# Designing a minibinder against an actinomycete Rieske subunit

A histidine in a cysteine-bearing loop is the landmark of this site on the cytochrome bc1 complex Rieske iron-sulfur subunit from Actinomycetota. Beside it lie a leucine-glycine-proline stretch and a phenylalanine surrounded by acidic residues. All structures and binding effects described here come from computation, not experiment.

Target sequence: MSAVGGAGGGRTAVADVDASAPVGTVVPAELDGLPVTVVRHEGGWVVVDDECTHAACPFGADGEVFDGHVLACNCHGSEFDLRTGEVLLGPAERALTVRALAVVEGRLVVAGDGPADRP

Starting binder, 92 residues: SVDVSKLSPVEKVEYVLVEAYKKAKKAGLSLKERYKAMKEAIIESEFFDLFREIFIEQQGGEKFEKFLKEDNFRQLRYFLRENNEAYKKFIQ

The predicted pose of the binder on its target:
């Protein structure tokens, strides 16, 4: 089927995931040519950069969600609060940048990327 | 190369936990399996009584009983957070 590039119409789709996927779903994706990780937590869907802030280990490959909102890095066990990006357990010391995603027409898009947004 | 006799009480406990984590990771075990290995290691270690004392002082006996029974390792992970400096020292 045709899914030609450029069909998105002003909405930046991050992933085609089942919006009903359970809390704890962790999916590798790409945003603006860069690897990112999409996560379903108890508060909704978010996207973070794929790399842990300690040693750049990829969340998309092996990250795991605990307690409904904690993203754990597979390498050294750093934990991050997906609601805020804050580090809960080091050795990581820098927070993740967490961006909320919305479900639009069966796709996950960065929240606030709608046509009504200011330029 | 670590001289355990020179470690503080918290460091003795965290060293056991972290060495179990590292061994399990090297064996290819998942994060959840590594937490299970950490729990088993500290329960069977010579420092279990010390771990219990520290845990109860920090979080209380009710949470220690939850630690013993849990399968989601939440109480173990909270212990690591409370003692994060020792964790960071060894986890490299």

Every edit was made in the binder, and each variant was built on and compared with the current lead, initially the starting design.

## 1. K25S and Y87S

With K25S and Y87S, the variant scored far below the current lead. In helix 6, Y87 had hydrogen-bonded to the target's H76 backbone and rested against L89 and G90, whereas serine made no lasting contact. In helix 1, S25 only grazed the target's C75, where lysine had packed. Both serines were probably too short, and a new salt bridge from binder K32 to target E64 did not compensate.

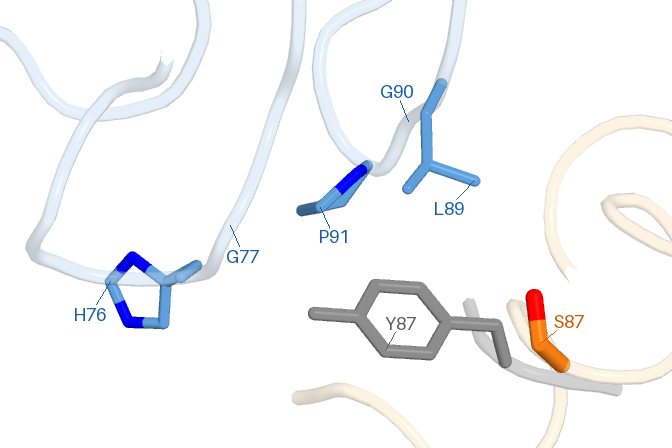
Y87S near target H76, L89 and G90, with the old side chain gray, the new one orange and target residues blue. Throughout, dashed lines are the polar contacts of just the one model drawn; a bond that most other predictions lack is treated as absent in the text.

## 2. L80F and I91L

L80F and I91L together came out far behind in the prediction. L80 in helix 5 had touched the target's L89, and I91 in helix 6 had lain against its H76 and P91. The variant could not be placed reliably, so any problem of side-chain shape remained conjecture.

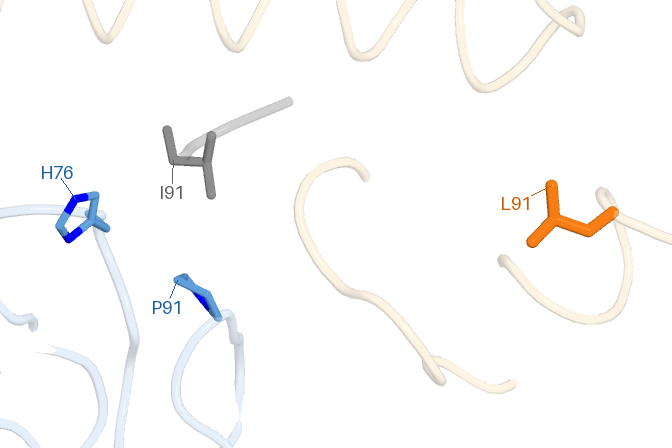
I91L beside target H76 and P91, overlaid on the earlier pose.

## 3. Y21F, R81N and I91H

The combination of Y21F, R81N and I91H underperformed badly in silico. It removed the helix 1 hydroxyl that bonded to the target's C75 and G77 backbone, the helix 5 arginine paired with target E79, and a nonpolar contact with H76 and P91. No dependable pose emerged to separate these effects.

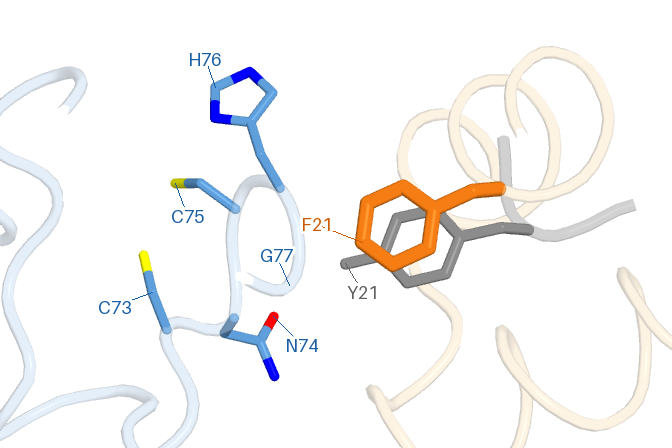
Y21F beside target C75, H76 and G77.

## 4. R77W and K88F

R77W with K88F was expected to reduce affinity sharply. The binder's R77, in helix 5, had lain on target F66 while forming salt bridges with D67 and E79, and its K88 had covered G90 and P91 from helix 6. Aromatic rings cannot replace such charge pairing, a possible reason why the variant found no convincing placement.

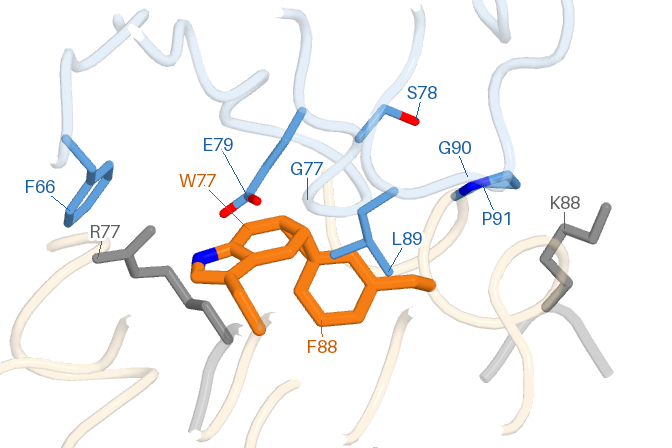
R77W and K88F near target F66, E79, G90 and P91, overlaid on the earlier pose.

## 5. R74I and R81W

The variant carrying R74I and R81W, both in helix 5, scored well below the current lead. I74 scarcely reached the target's D67, which arginine had touched. W81 kept the packing on target L88 and L89 and added V70, but offered E79 a hydrogen bond in place of a salt bridge. Extra nonpolar contact apparently could not offset two lost charges beside an acidic patch.

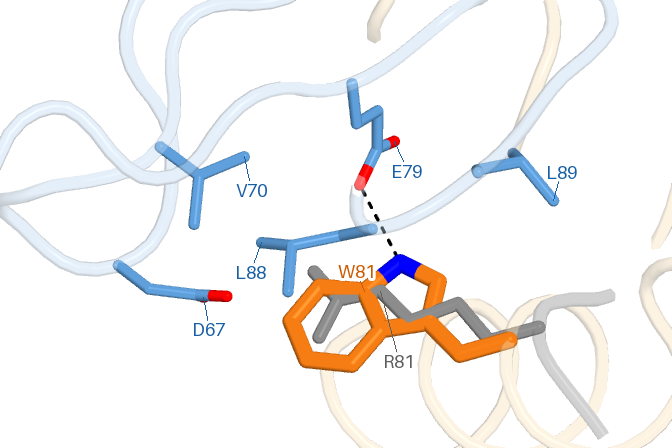
R81W among target V70, E79, L88 and L89.

## 6. R77N, L80M and R81S

Three helix 5 edits, R77N, L80M and R81S, were expected to hurt greatly. They removed both arginines paired with the target's D67 and E79 and altered a contact with L89. The pose became uncertain, plausibly because short, neutral side chains left those acids without partners.

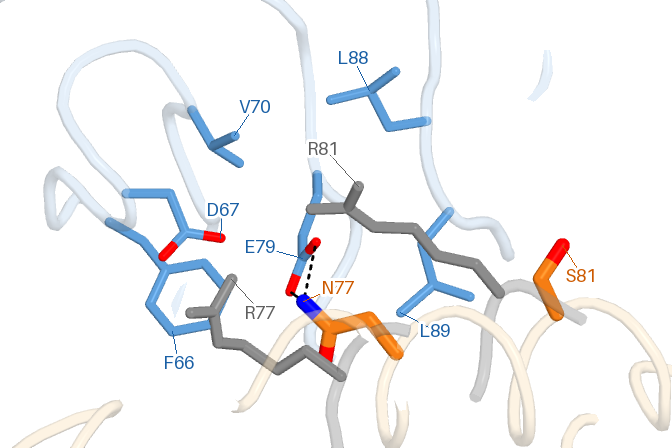
R77N and R81S facing target F66, D67, E79 and L89.

## 7. K32A, R77D and Q92E

K32A, R77D and Q92E left the variant far behind in the prediction, without a trustworthy pose. K32 in helix 2 had only brushed the target's E64, and the terminal Q92 had no stable contact. Repulsion was a likely contributor, since the new aspartate replaced the partner of target D67 and E79, and all three edits made the binder more negative.

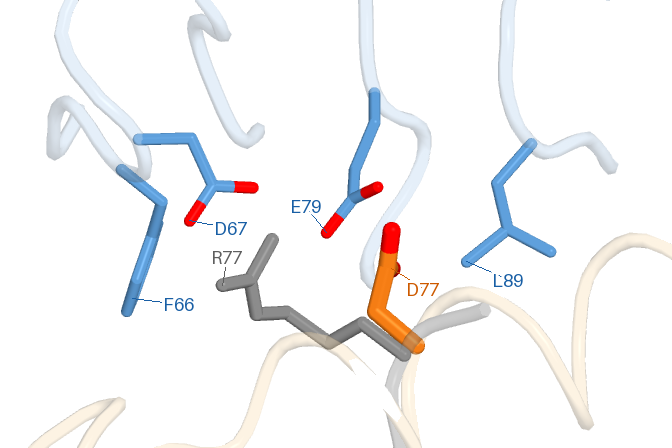
R77D near target F66, D67 and E79, overlaid on the earlier pose.

## 8. Y21F and E57K

Y21F with E57K outperformed the current lead in silico and replaced it. F21 gave up tyrosine's backbone hydrogen bonds and settled against the target's H76, while binder K25 gained a hydrogen bond to the C75 backbone. Position 57, in helix 3, stayed off the interface, though its charge reversal may have suited the acidic target. Neither edit was isolated, but Y21F alone now seemed an unlikely explanation for variant 3.

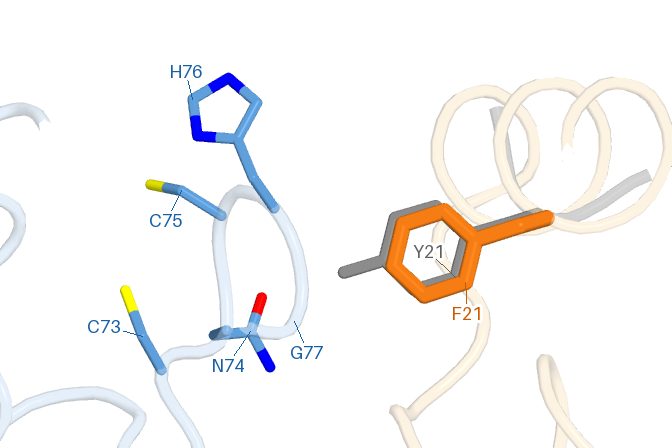
Y21F against the target loop from C73 to G77.

## 9. L31F and R34H

In helix 2, L31F and R34H were expected to reduce affinity substantially. L31 had nestled among the target's E64, F66, A72 and N74, and R34 had hydrogen-bonded to both the side chain and backbone of N74. The binder adopted a different pose, with F31 against target C57, C75 and H76 and H34 disengaged. The original pair probably helped set its orientation.

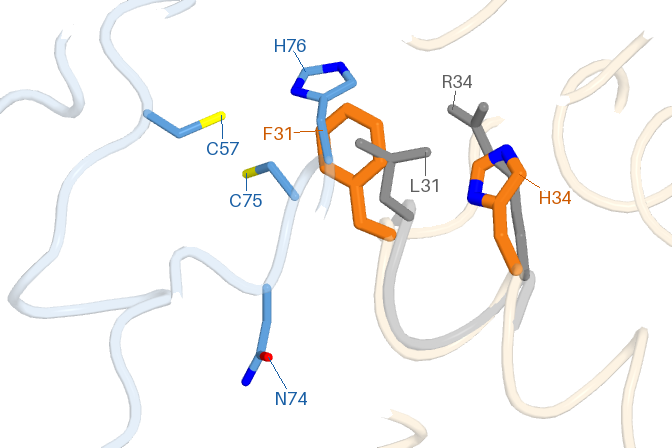
L31F and R34H near target C57, N74, C75 and H76, with the old binder overlaid on the new pose.

## 10. K32D and R81L

The K32D and R81L variant scored far below the current lead and lacked a reliable pose. Leucine might have preserved packing on the target's L88 and L89 but could not pair with E79. Aspartate at 32 also risked repelling the target's E64.

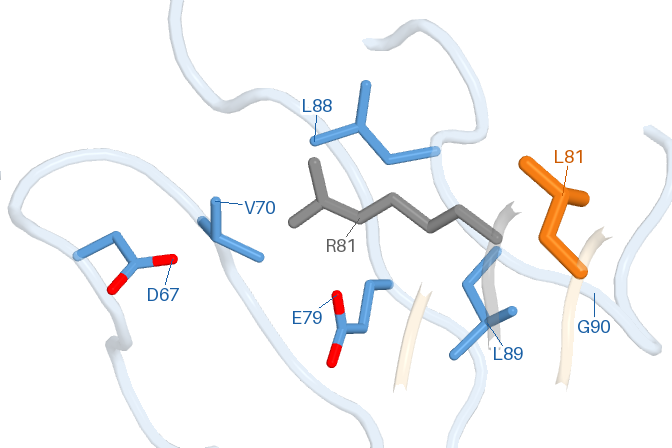
R81L near target E79, L88 and L89.

## 11. R81I, Y87R and I91L

Together, R81I, Y87R and I91L underperformed by a wide margin in silico. The edits removed a salt bridge to the target's E79 and changed two side chains that met its H76. With no credible pose, there was no sign that an arginine at 87 could make up for the one lost at 81.

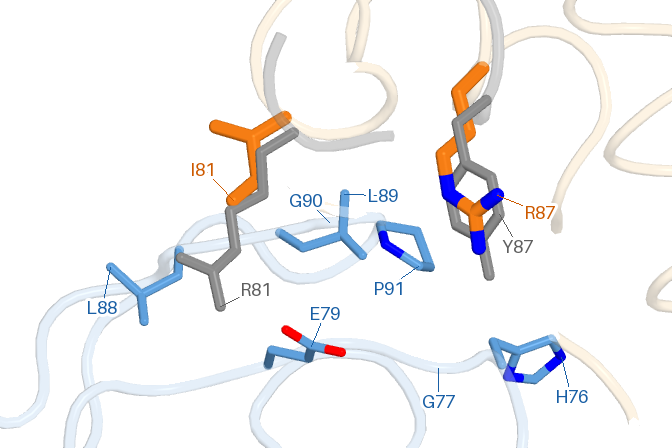
Y87R and R81I near target H76, E79, L89 and G90.

## 12. L80I and Q92R

L80I and Q92R came out a long way behind in the prediction. I80 still touched the target's L89, but binder R81 and Y87 both lost their packing on it. R92 merely skimmed target H76, much as glutamine had skimmed H54 and P91. Isoleucine's different branching may have disturbed its neighbors, although these modest changes did not fully explain the drop.

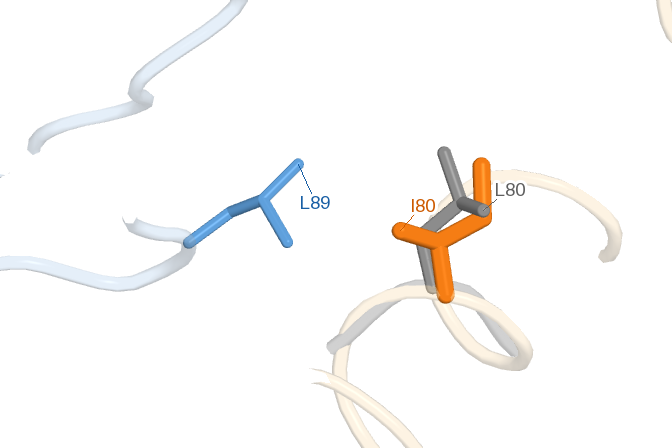
L80I against target L89.

## 13. L31Y and K88L

L31Y plus K88L was expected to hurt considerably, and the binder's placement was unresolved. Tyrosine may have been too bulky for leucine's niche by the target's F66 and A72, as phenylalanine may have been in variant 9. Leucine at 88 also forfeited the salt bridge that lysine made with target E93 in the current lead.

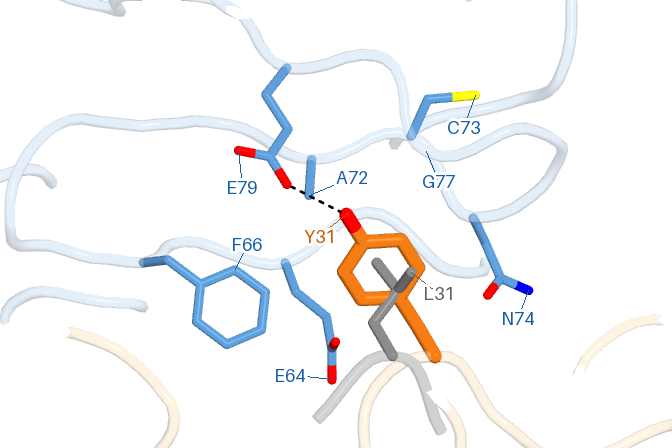
L31Y near target E64, F66, A72 and N74.

## 14. Y87W and I91L

With Y87W and I91L, the variant scored below the current lead. W87 stayed on the target's L89 but hydrogen-bonded to the backbone of G90 instead of H76. L91 kept target P91 and lost H76, while binder L31 slipped off E64 and A72. Even these conservative replacements seemed to loosen the hold on the histidine.

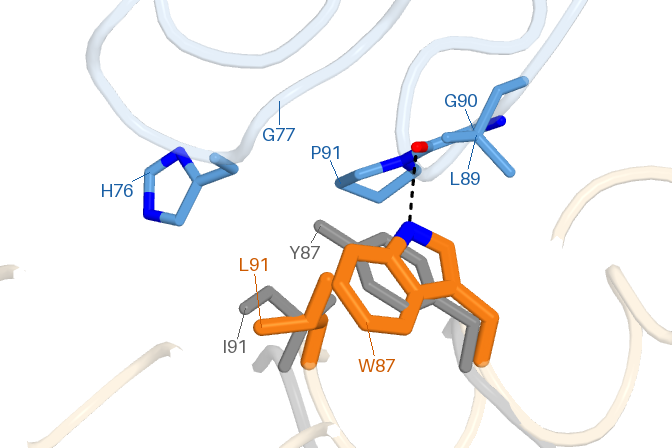
Y87W and I91L beside target H76, L89, G90 and P91.

## 15. Y35F and R81A

Y35F and R81A were expected to reduce affinity markedly. Y35, in helix 2, had packed on the target's F66 and hydrogen-bonded to E79, which also paired with binder R81. Removing two partners of that glutamate at once might explain why no well-defined pose remained.

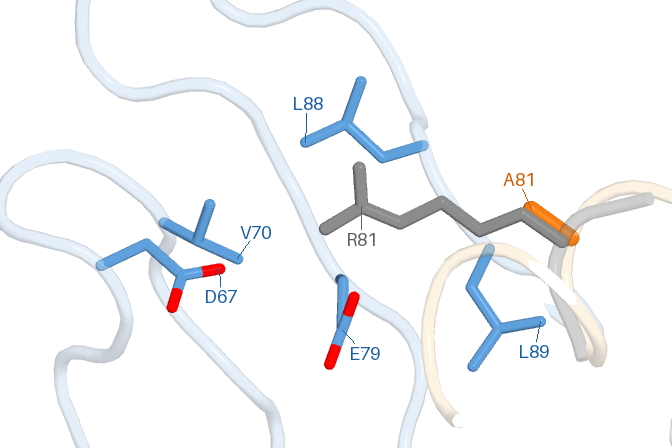
R81A near target E79, L88 and L89, overlaid on the earlier pose.

## 16. K32R, Y35L and A37V

K32R, Y35L and A37V, all in helix 2, came out ahead in the prediction, and this variant became the current lead. Where lysine had hovered, R32 packed against the target's E64 and F66 and hydrogen-bonded to the V65 backbone. L35 kept the F66 contact, and position 37 remained off the interface. Target E79 lost its bonds to binder residues 35 and 77 but retained R81. Arginine's added contacts plausibly outweighed those losses, though no edit was tested alone.

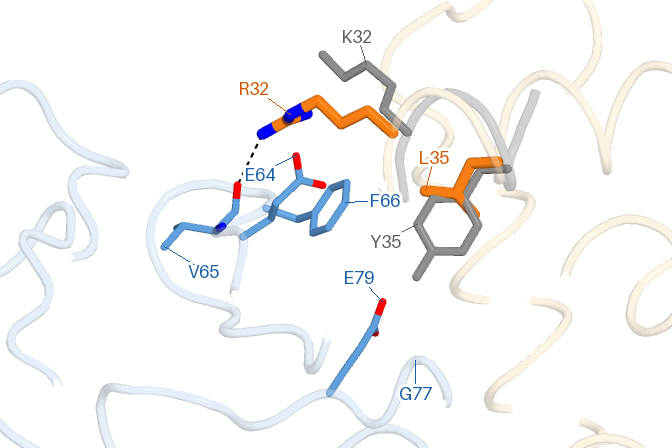
K32R and Y35L beside target E64, V65, F66 and E79.

## 17. N84T, K88F and I91M

The helix 6 edits N84T, K88F and I91M underperformed heavily in silico. N84 had packed on the target's L89 and hydrogen-bonded to the G90 backbone, but threonine hardly reached either. F88 retained target P91 while losing G90 and the E93 salt bridge. Since M91 preserved isoleucine's contacts, the lost polar bonds were the likelier cause.

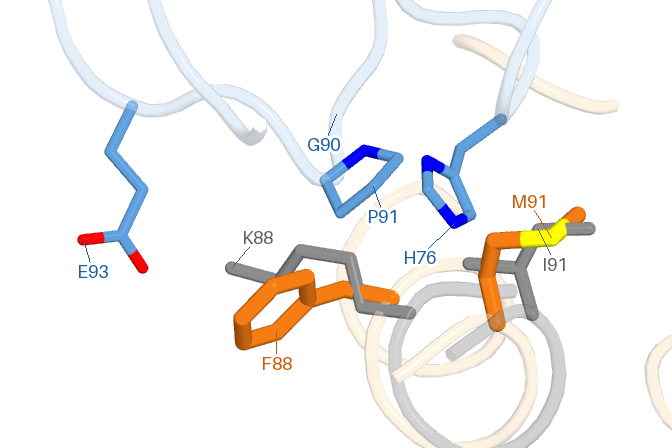
K88F and I91M near target H76, G90, P91 and E93.

## 18. R34F, L35Y and R74K

R34F, L35Y and R74K scored far below the current lead. F34 touched the target's N74 but could not make arginine's hydrogen bonds, and the binder's K74 reached D67 without the former salt bridge. Binder K25 lost its backbone hydrogen bond, and Y87 left target L89 and G90. Y35 regained its bond to target E79, which evidently did not compensate.

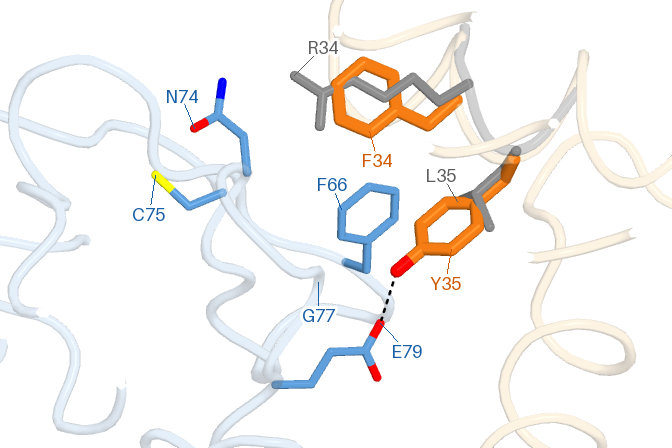
L35Y and R34F near target F66, N74 and E79.

## What the predictions favor

Variant 16 was the best design overall, carrying Y21F, K32R, Y35L, A37V and E57K. It scored above the starting design, and its interface was predicted with confidence.

Final binder: SVDVSKLSPVEKVEYVLVEAFKKAKKAGLSLRERLKVMKEAIIESEFFDLFREIFIKQQGGEKFEKFLKEDNFRQLRYFLRENNEAYKKFIQ

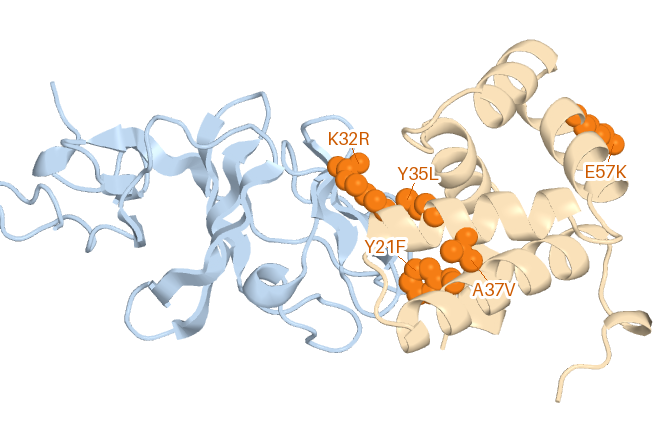
The final complex, with the target pale blue, the binder pale orange and side chains changed from the start as orange spheres.

Because edits always came in groups, preferences at single positions are inferences. The predictions favored positive side chains facing the target's acids: binder R74 and R77 at D67, R81 at E79, and K88 at E93. Every variant that replaced R77 or R81 fell far behind.

Around the target's F66, they favored leucines at binder positions 31 and 35 and arginine at 32, with R34 hydrogen-bonding to target N74. The target's C75 and H76 suited binder F21, K25, Y87 and I91, which combined packing with backbone hydrogen bonds. Its L89 and G90 suited a leucine at 80 and an asparagine at 84.

The changes to avoid, by these predictions, were added negative charge near the acidic patch, aromatic bulk at 31, and nonpolar replacements for the charged residues at 34, 74, 77, 81 and 88. Even swaps between leucine and isoleucine at 80 and 91 appeared only in variants that scored below the current lead.